The starting design is a 122-residue nanobody directed at a bacterial protein of the thermonuclease family. Every structure and binding outcome described here is computed, and none has been measured.

Target sequence: KKQHGTVGYVFDGDTLRLRGGQESRLRLWGVDAPEKDEAGFQEAKIALESIALNRKITFIEIDQDRYGRTVARVFLSDGREVNRMMIESGTAKEYRRFSKGFYSWDTD

Starting nanobody: QVQLQESGGGLVQAGGSLRLSCAASGNISGILRMGWYRQAPGKERELVAGIGVVGNTKYADSVKGRFTISRDNAKNTVYLQMNSLKPEDTAVYYCAVIRLDTNSTTFLVRYWGQGTQVTVSS

Co-folded model of the target and the binder:
Amino acid sequence: KKQHGTVGYVFDGDTLRLRGGQESRLRLWGVDAPEKDEAGFQEAKIALESIALNRKITFIEIDQDRYGRTVARVFLSDGREVNRMMIESGTAKEYRRFSKGFYSWDTD
Amino acid sequence: QVQLQESGGGLVQAGGSLRLSCAASGNISGILRMGWYRQAPGKERELVAGIGVVGNTKYADSVKGRFTISRDNAKNTVYLQMNSLKPEDTAVYYCAVIRLDTNSTTFLVRYWGQGTQVTVSS
Repeated sequence: KKQHGTVGYVFDGDTLRLRGGQESRLRLWGVDAPEKDEAGFQEAKIALESIALNRKITFIEIDQDRYGRTVARVFLSDGREVNRMMIESGTAKEYRRFSKGFYSWDTD
Repeated sequence: QVQLQESGGGLVQAGGSLRLSCAASGNISGILRMGWYRQAPGKERELVAGIGVVGNTKYADSVKGRFTISRDNAKNTVYLQMNSLKPEDTAVYYCAVIRLDTNSTTFLVRYWGQGTQVTVSS
């Protein structure tokens, strides 16, 4: 089921929050970005900010994790998938335990 | 905006090794992914190996175990160590990078090198 929102904040390369839903976080399904104290954290956060911050998005909830985050596939208004963009950019890895290669590094 | 300079190609006998290098220069801030593609005569260009800024790698199945990609972030240089070369590896090898472009809705812009010929004789 598709839902909509505008991205208001980016925590790191795989977690963001929509405006008006301050307690609900969106976690990008299948995306494993560096944590705050790991190499590449800033690069991944900046990439996600550049792609999604302050933009309208559509998302499809896949799951909810034990911390209350909505685990979702997230899309820009033009249909490009943010999850795939983060993996293809090289700033995040596919979390293959869940996505099972769905986002395998695609070509050009 | 980004210039890519490949080196290290050439002629080698089957079973031999080559090391390709690609140095990026120009507007190099925001380079996220670097990699190698190849194109044999009459075939489509295909990914050989890629490496992201966080060290994550991807290899074509045909080269796994024989080729190793690495990068030196300080030099903005990516390397492809090619071992146990086969005649089937003969192709023009192209360096490619993906750069984050914060000033456009494209976001990720790809740049290509000019290519370097690798020829593996039997």

Residues are numbered sequentially along each chain, not by an antibody scheme. All three binding loops meet the target. In CDR1, Leu32 lies against target Ser89 and Thr91, while Arg33 hydrogen-bonds to the backbone of target Glu88 and rests on target Trp105. CDR2 follows the target loop from Gly90 to Lys93 and also reaches Trp105. In CDR3, Leu100 and Phe107 cover a largely helical patch that includes target Ile46, Ala47, Ile51 and Met85, and the backbone of Thr105 and Thr106 hydrogen-bonds to target Arg80.

Each design mutates the running best, initially this nanobody. Its mutations are carried forward only if the prediction improves.

## Design 1: R33M and G52V

For the variant with R33M and G52V, predicted affinity falls sharply relative to the running best. Methionine cannot replace the hydrogen bond from the binder's Arg33 to the target's Glu88 backbone. Valine adds bulk in CDR2, where Gly52 just grazes target Gly90 and Trp105. Either could be responsible, and the variant has no reliable placement on the target to tell them apart.

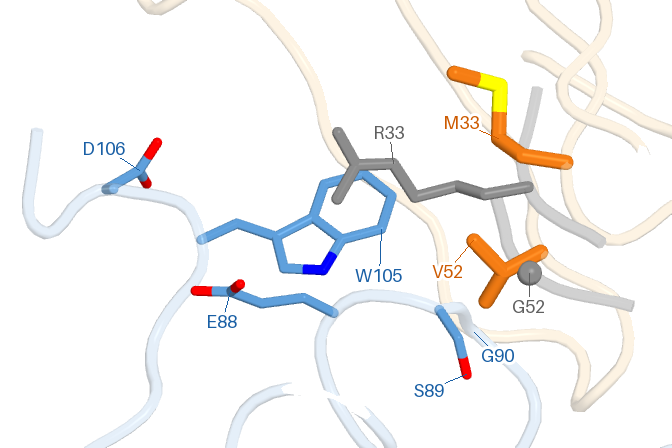
R33M and G52V near target Glu88, Gly90 and Trp105, with old side chains in gray, new ones in orange and target residues in blue. Dashes in these pictures mark polar contacts in a single prediction; the text goes by what most predictions agree on, which may be fewer bonds.

## Design 2: T105D

T105D leaves the nanobody a much weaker binder in the prediction. The binder's Thr105 hydrogen-bonds to target Arg80 through its backbone, which aspartate also has, and a negative charge might even seem welcome near arginine. Yet no dependable binding mode emerges. The old contact does not explain this, though aspartate may alter the shape of CDR3.

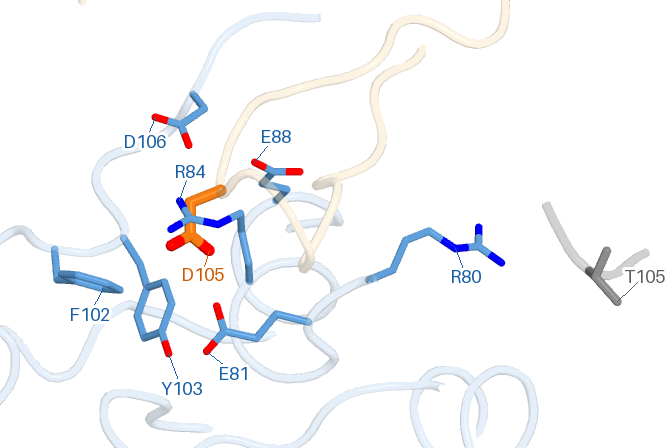
T105D laid onto the earlier design's pose, with target Arg80, Glu81 and Arg84.

## Design 3: L32I

After L32I, the binder is expected to hold the target far more loosely than the running best does. Leu32 in CDR1 sits against target Ser89 and Thr91, whereas the isoleucine variant cannot be placed with confidence. The two side chains are equally large and similarly hydrophobic, but isoleucine branches closer to the backbone, so shape probably matters here.

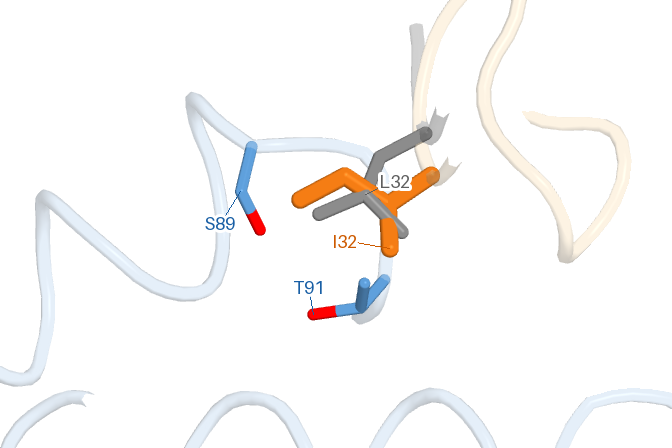
L32I beside target Ser89 and Thr91.

## Design 4: L32I and I98L

If the binder acquires L32I and I98L, the modelled complex is much less stable. Ile98 in CDR3 makes only glancing contact with target Glu88, and the variant's position on the target is uncertain. Since L32I alone causes a large drop, we learn only that leucine at 98 does not rescue it.

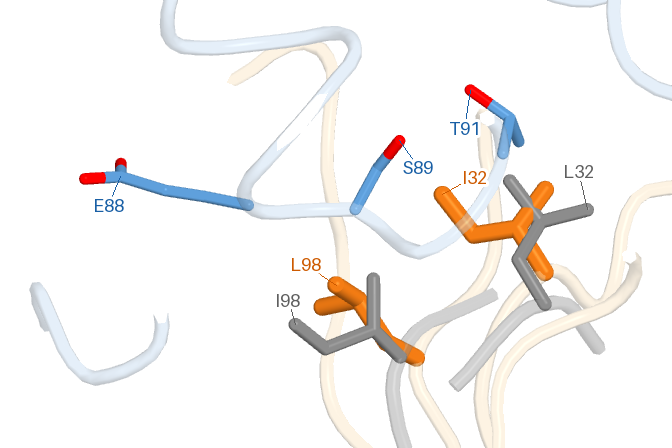
L32I and I98L with target Glu88, Ser89 and Thr91.

## Design 5: V54I and N56I

With V54I and N56I, predicted affinity drops far below that of the running best. In CDR2, Val54 nestles against target Pro34, Gly40 and Thr91, and Asn56 hydrogen-bonds to the backbone of target Ala92 while touching Lys93. Isoleucine may crowd the first site and has no polar group for the second. Without a trustworthy model of the complex, both explanations remain open.

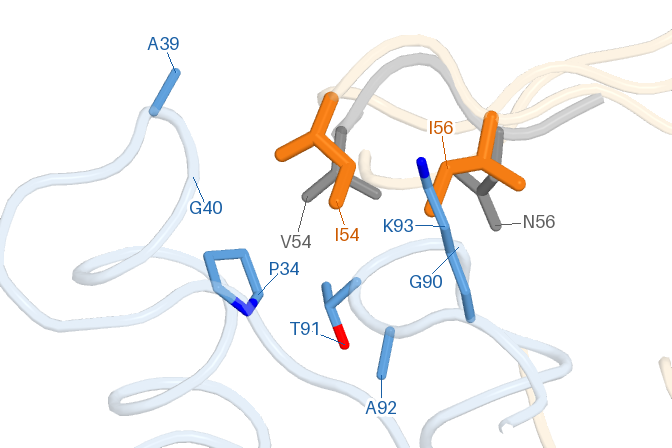
V54I and N56I superimposed on the earlier pose, near target Pro34, Thr91, Ala92 and Lys93.

## Design 6: R33I and G50L

R33I and G50L together make the nanobody a weaker predicted binder. As in design 1, a nonpolar residue replaces the arginine that bonds to target Glu88, and a CDR2 glycine at the edge of target Trp105 gains a side chain. The decline is less severe than in that design, but the binding mode is again unresolved and neither mutation is isolated.

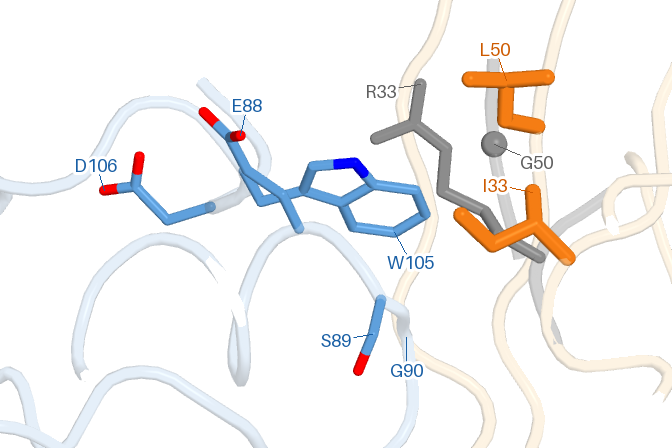
R33I and G50L with target Glu88, Gly90 and Trp105.

## Design 7: G52P and K58G

After G52P and K58G, the binder's computed hold on the target is far looser than that of the running best. Proline restricts the CDR2 backbone where glycine allows it freedom. Glycine at 58 removes the lysine chain that lies against target Trp105. The variant finds no convincing position, which could reflect a distorted loop, lost packing or both.

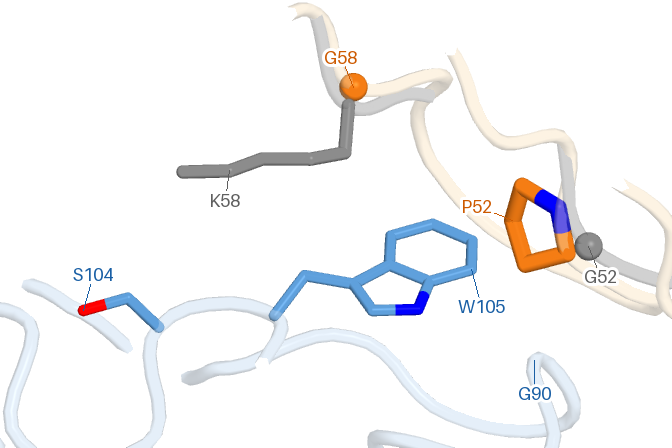
G52P and K58G overlaid on the earlier pose, beside target Gly90, Ser104 and Trp105.

## Design 8: L32V and F107L

Assuming the binder acquires L32V and F107L, the complex is predicted to be much less stable. Phe107 in CDR3 spreads its ring across target Ser50, Ile51, Arg55, Leu76, Arg80 and Met85, a surface that leucine would probably cover less fully. Valine at 32 is shorter than leucine and shares the early branch of isoleucine. Both are plausible causes, but the new contacts cannot be assigned.

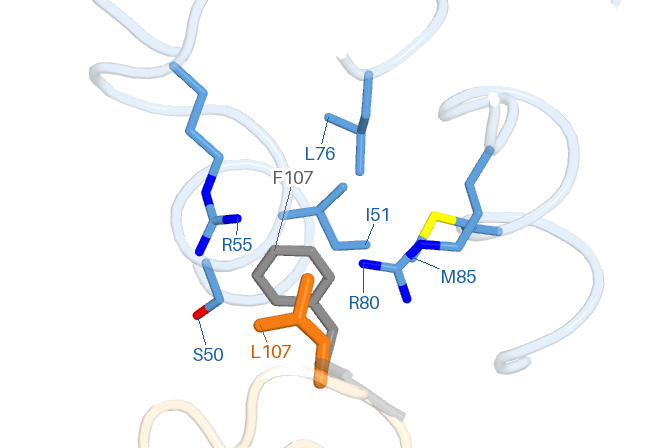
F107L among target Ser50, Ile51, Leu76, Arg80 and Met85.

## Design 9: N56V and F107Y

For the N56V and F107Y variant, expected affinity falls steeply. Valine gives up the binder's side-chain hydrogen bond to the target's Ala92 backbone. Tyrosine keeps the ring at 107 but adds a hydroxyl, which may be hard to accommodate near target Ile51, Leu76 and Met85. The docking is too uncertain to show which matters more.

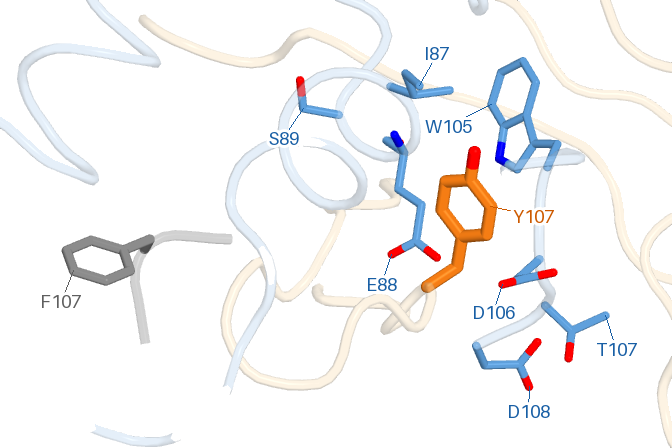
F107Y laid onto the earlier design's pose, with target Ile87, Glu88, Ser89 and Trp105 drawn.

## Design 10: K58I

K58I leaves the binder far weaker by prediction, with no settled position on the target. The binder's Lys58 rests on target Trp105, and lysine suits an aromatic neighbor: its long chain can lie along the ring while its charged tip stays in water. Isoleucine is shorter and branched, so extra hydrophobicity apparently cannot replace that reach or charge.

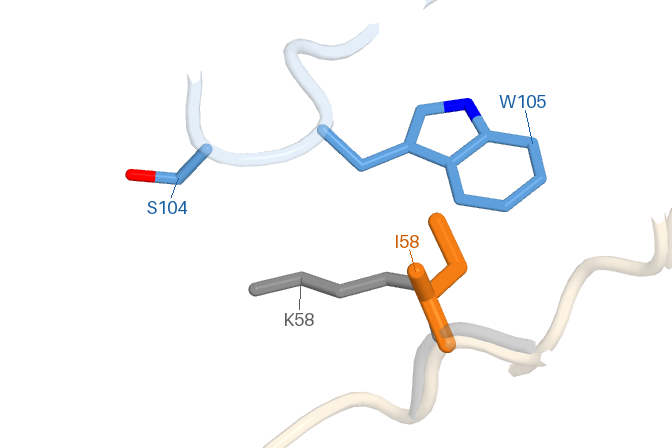
K58I superimposed on the earlier pose, next to target Ser104 and Trp105.

## Design 11: T102V

After T102V, the binder is predicted to grip the target much more loosely than the running best does. Thr102 in CDR3 only brushes target Ser50, and valine merely exchanges its hydroxyl for a methyl group. The variant nevertheless has no credible docked structure. So small a contact does not account for so large a drop.

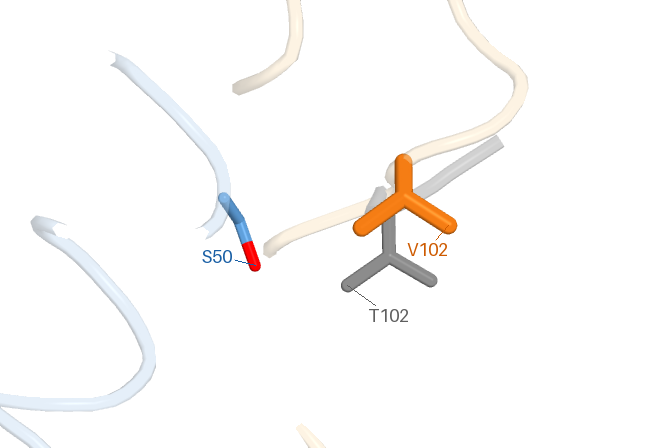
T102V beside target Ser50.

## Design 12: G52L and T102R

With G52L and T102R, the computed complex becomes much less stable, and its geometry is uncertain. Both binder positions start with only marginal contact, Gly52 at target Gly90 and Trp105, and Thr102 at target Ser50. Leucine may not fit where glycine does, and arginine brings length and positive charge to a face that already carries target Arg55 and Arg80. The starting nanobody remains the running best.

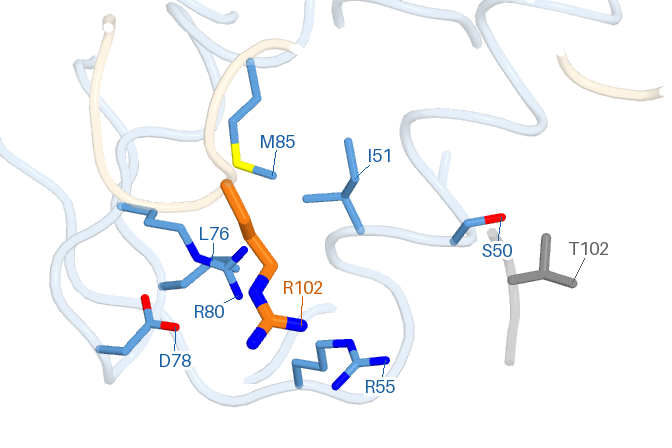
T102R overlaid on the earlier pose, with target Ser50, Ile51, Arg55 and Arg80.

## Design 13: F107N

For the F107N variant, predicted affinity falls a long way. A small polar amide replaces the binder's ring against target Ile51, Leu76 and Met85, and the nanobody can no longer be positioned reliably. This mutation isolates position 107. Together with the leucine and tyrosine designs, it suggests that the patch prefers a large, wholly nonpolar ring.

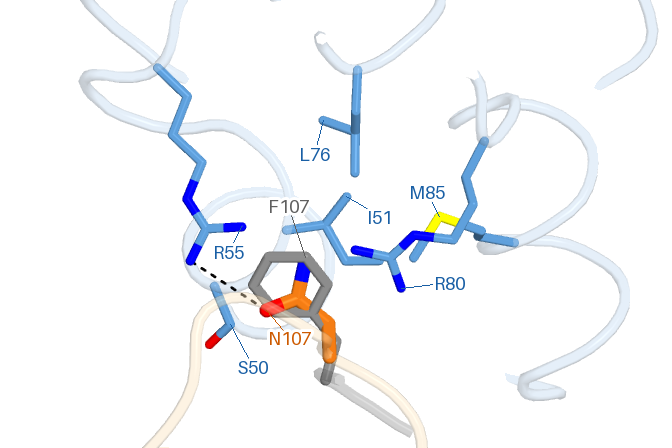
F107N among target Ile51, Arg55, Leu76, Arg80 and Met85.

## Design 14: I51R and V53I

I51R and V53I leave the nanobody a stronger predicted binder, and this design becomes the running best. The binder's Arg51 only skims target Trp105, as isoleucine did. Ile53 keeps valine's packing against target Glu43 and Thr91 and its backbone hydrogen bond with target Gly90.

The gains appear in neighboring CDR2 residues. Val54 adds a backbone hydrogen bond with target Gly90 and contact with Ala92, while Asn56 reaches target Trp105. The loop seems to seat more closely, though neither mutation can be credited alone.

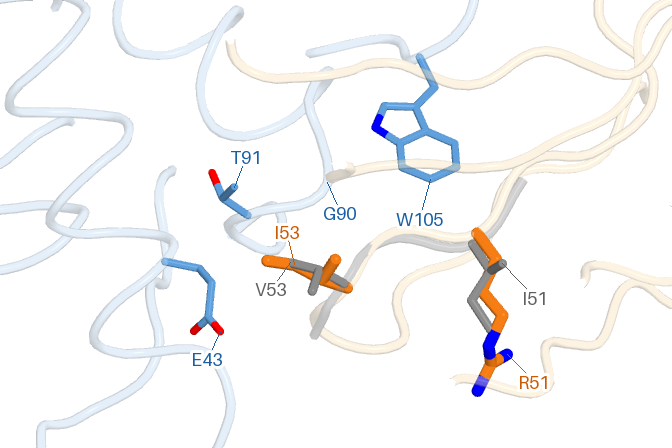
I51R and V53I with target Glu43, Gly90, Thr91 and Trp105.

## Design 15: G50I and G52F

After G50I and G52F, the binder is expected to hold on far more loosely than the running best does. Both CDR2 glycines lie at the fringe of target Trp105, with Gly52 also near target Gly90. Large hydrophobic side chains might look like a way to add packing, but no well-defined complex results. The glycines may be what lets the loop approach so closely.

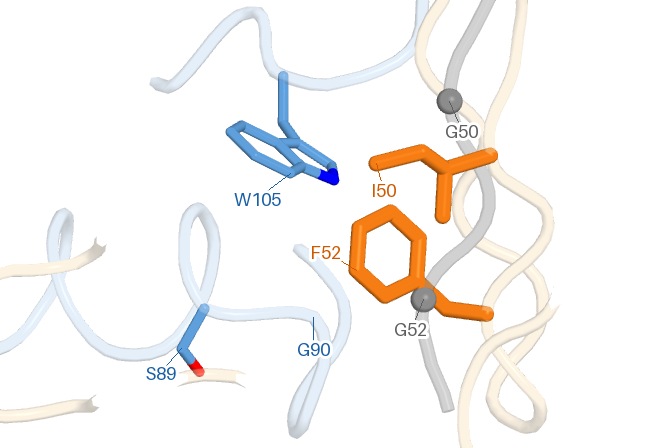
G50I and G52F near target Ser89, Gly90 and Trp105.

## Design 16: R51I and N56I

If the binder acquires R51I and N56I, the predicted complex is far less stable and has no clear arrangement. R51I restores the starting residue, which makes little contact with target Trp105. N56I removes the amide that bonds to the target's Ala92 backbone and touches Lys93 and Trp105. Earlier nonpolar replacements at 56 also accompany large drops, which casts suspicion on that change, but the loss of Arg51 may contribute.

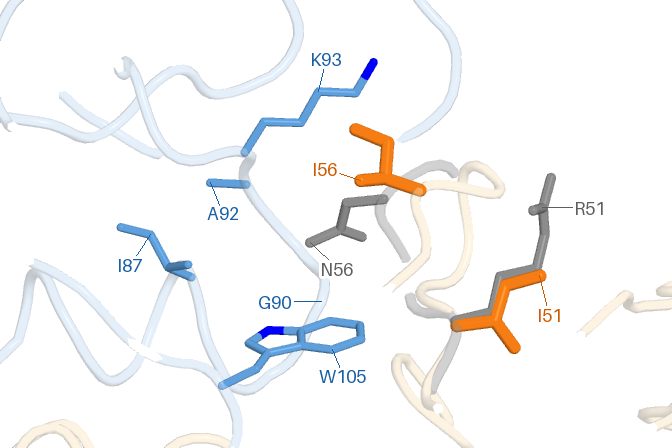
R51I and N56I laid onto the earlier design's pose, with target Ala92, Lys93 and Trp105.

## Design 17: I98H

For the I98H variant, predicted affinity rises, and it becomes the running best. Ile98 in CDR3 grazes target Glu88, whereas histidine makes no consistent target contact, so the benefit is probably indirect.

Elsewhere in the binder, Asn56 gains a hydrogen bond to the backbone of target Ile87, Thr57 pairs backbone to backbone with target Asp106, and Phe107 meets target Ser89. In exchange, Leu100 leaves target Ser50, Phe107 leaves target Arg55, and Thr106 loses its hydrogen bond to target Arg80. The nanobody appears to shift in favor of CDR2.

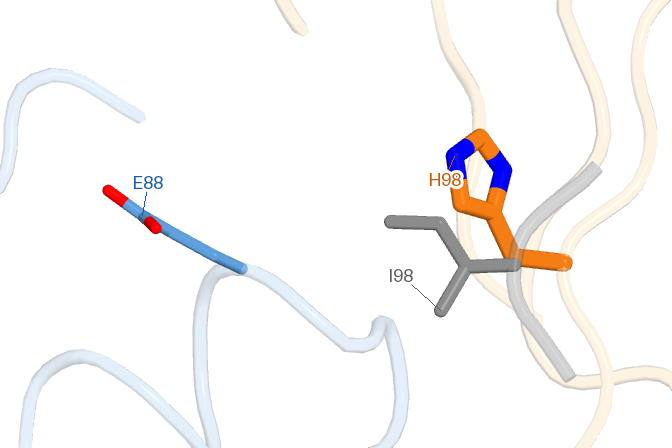
I98H beside target Glu88.

## Design 18: G52M and N56W

G52M and N56W make the nanobody a much weaker binder in the model. The binder's Asn56 now bonds to the backbone of both target Ile87 and Ala92, a geometry that bulky tryptophan is unlikely to reproduce. Methionine also adds volume at Gly52, beside target Gly90 and Trp105. No reliable structure separates the two effects.

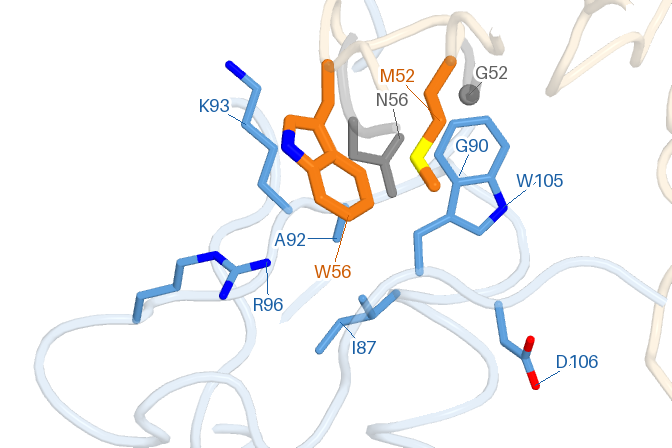
G52M and N56W with target Ile87, Gly90, Ala92, Lys93 and Trp105.

## Design 19: T102V and T106I

After T102V and T106I, the binder is predicted to hold the target more tightly than the running best does, and both mutations are kept. In CDR3, Thr102 brushes target Ile46 and Ser50, while Val102 brushes only Ser50. Ile106 restores the hydrogen bond to target Arg80 lost in design 17. That bond uses the binder's backbone, so isoleucine may help by shaping the loop.

T102V alone causes a large predicted drop in the starting nanobody. Here both its partner mutation and the background differ, so we cannot say which accounts for the contrast.

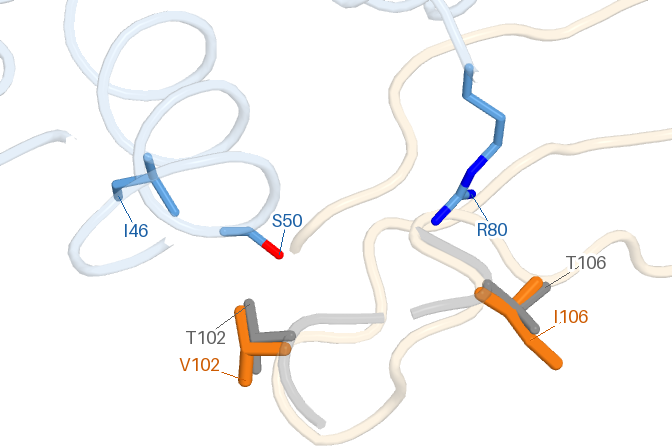
T102V and T106I with target Ile46, Ser50 and Arg80.

## The overall best and what the target favors

Design 19 is the overall best, carrying I51R, V53I, I98H, T102V and T106I. It is predicted to bind far better than the starting nanobody, and its interface is modelled with confidence. In this model the binder's Arg51 forms a salt bridge with target Asp108, and Lys58 hydrogen-bonds to the backbone of target Ser104.

Final nanobody: QVQLQESGGGLVQAGGSLRLSCAASGNISGILRMGWYRQAPGKERELVAGRGIVGNTKYADSVKGRFTISRDNAKNTVYLQMNSLKPEDTAVYYCAVHRLDVNSTIFLVRYWGQGTQVTVSS

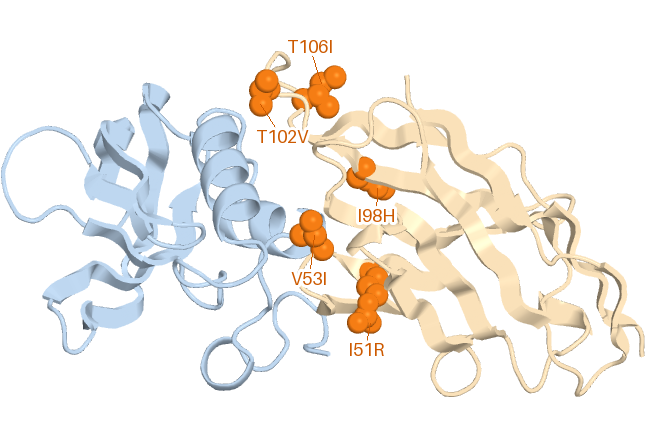
The whole final complex, with the target in pale blue, the binder in pale orange and side chains that differ from the start as orange spheres.

Against the target's helices, the predictions favor nonpolar side chains of particular shapes: leucine at binder position 32 by Ser89 and Thr91, and phenylalanine at 107 over Ala47, Ile51 and Met85. Binder Leu100 and Leu108 extend this packing, though neither is varied. Along the target's loop from Gly90 to Lys93, the favored design has Ile53 and Val54 for packing and backbone pairing, and a small amide at 56 for the exposed backbone. Around target Trp105 and Asp108, it offers long, positively charged side chains at 33, 51 and 58. Target Arg80 is held by the CDR3 backbone at Thr105 and Ile106, with His98 apparently supporting the fit indirectly.

The predictions disfavor isoleucine at binder positions 32 and 58, aspartate at 105 and asparagine at 107, each tested alone. They also argue against enlarging the binder's Gly50 or Gly52 and against hydrophobic replacements for Arg33 or Asn56, although that evidence comes only from paired mutations.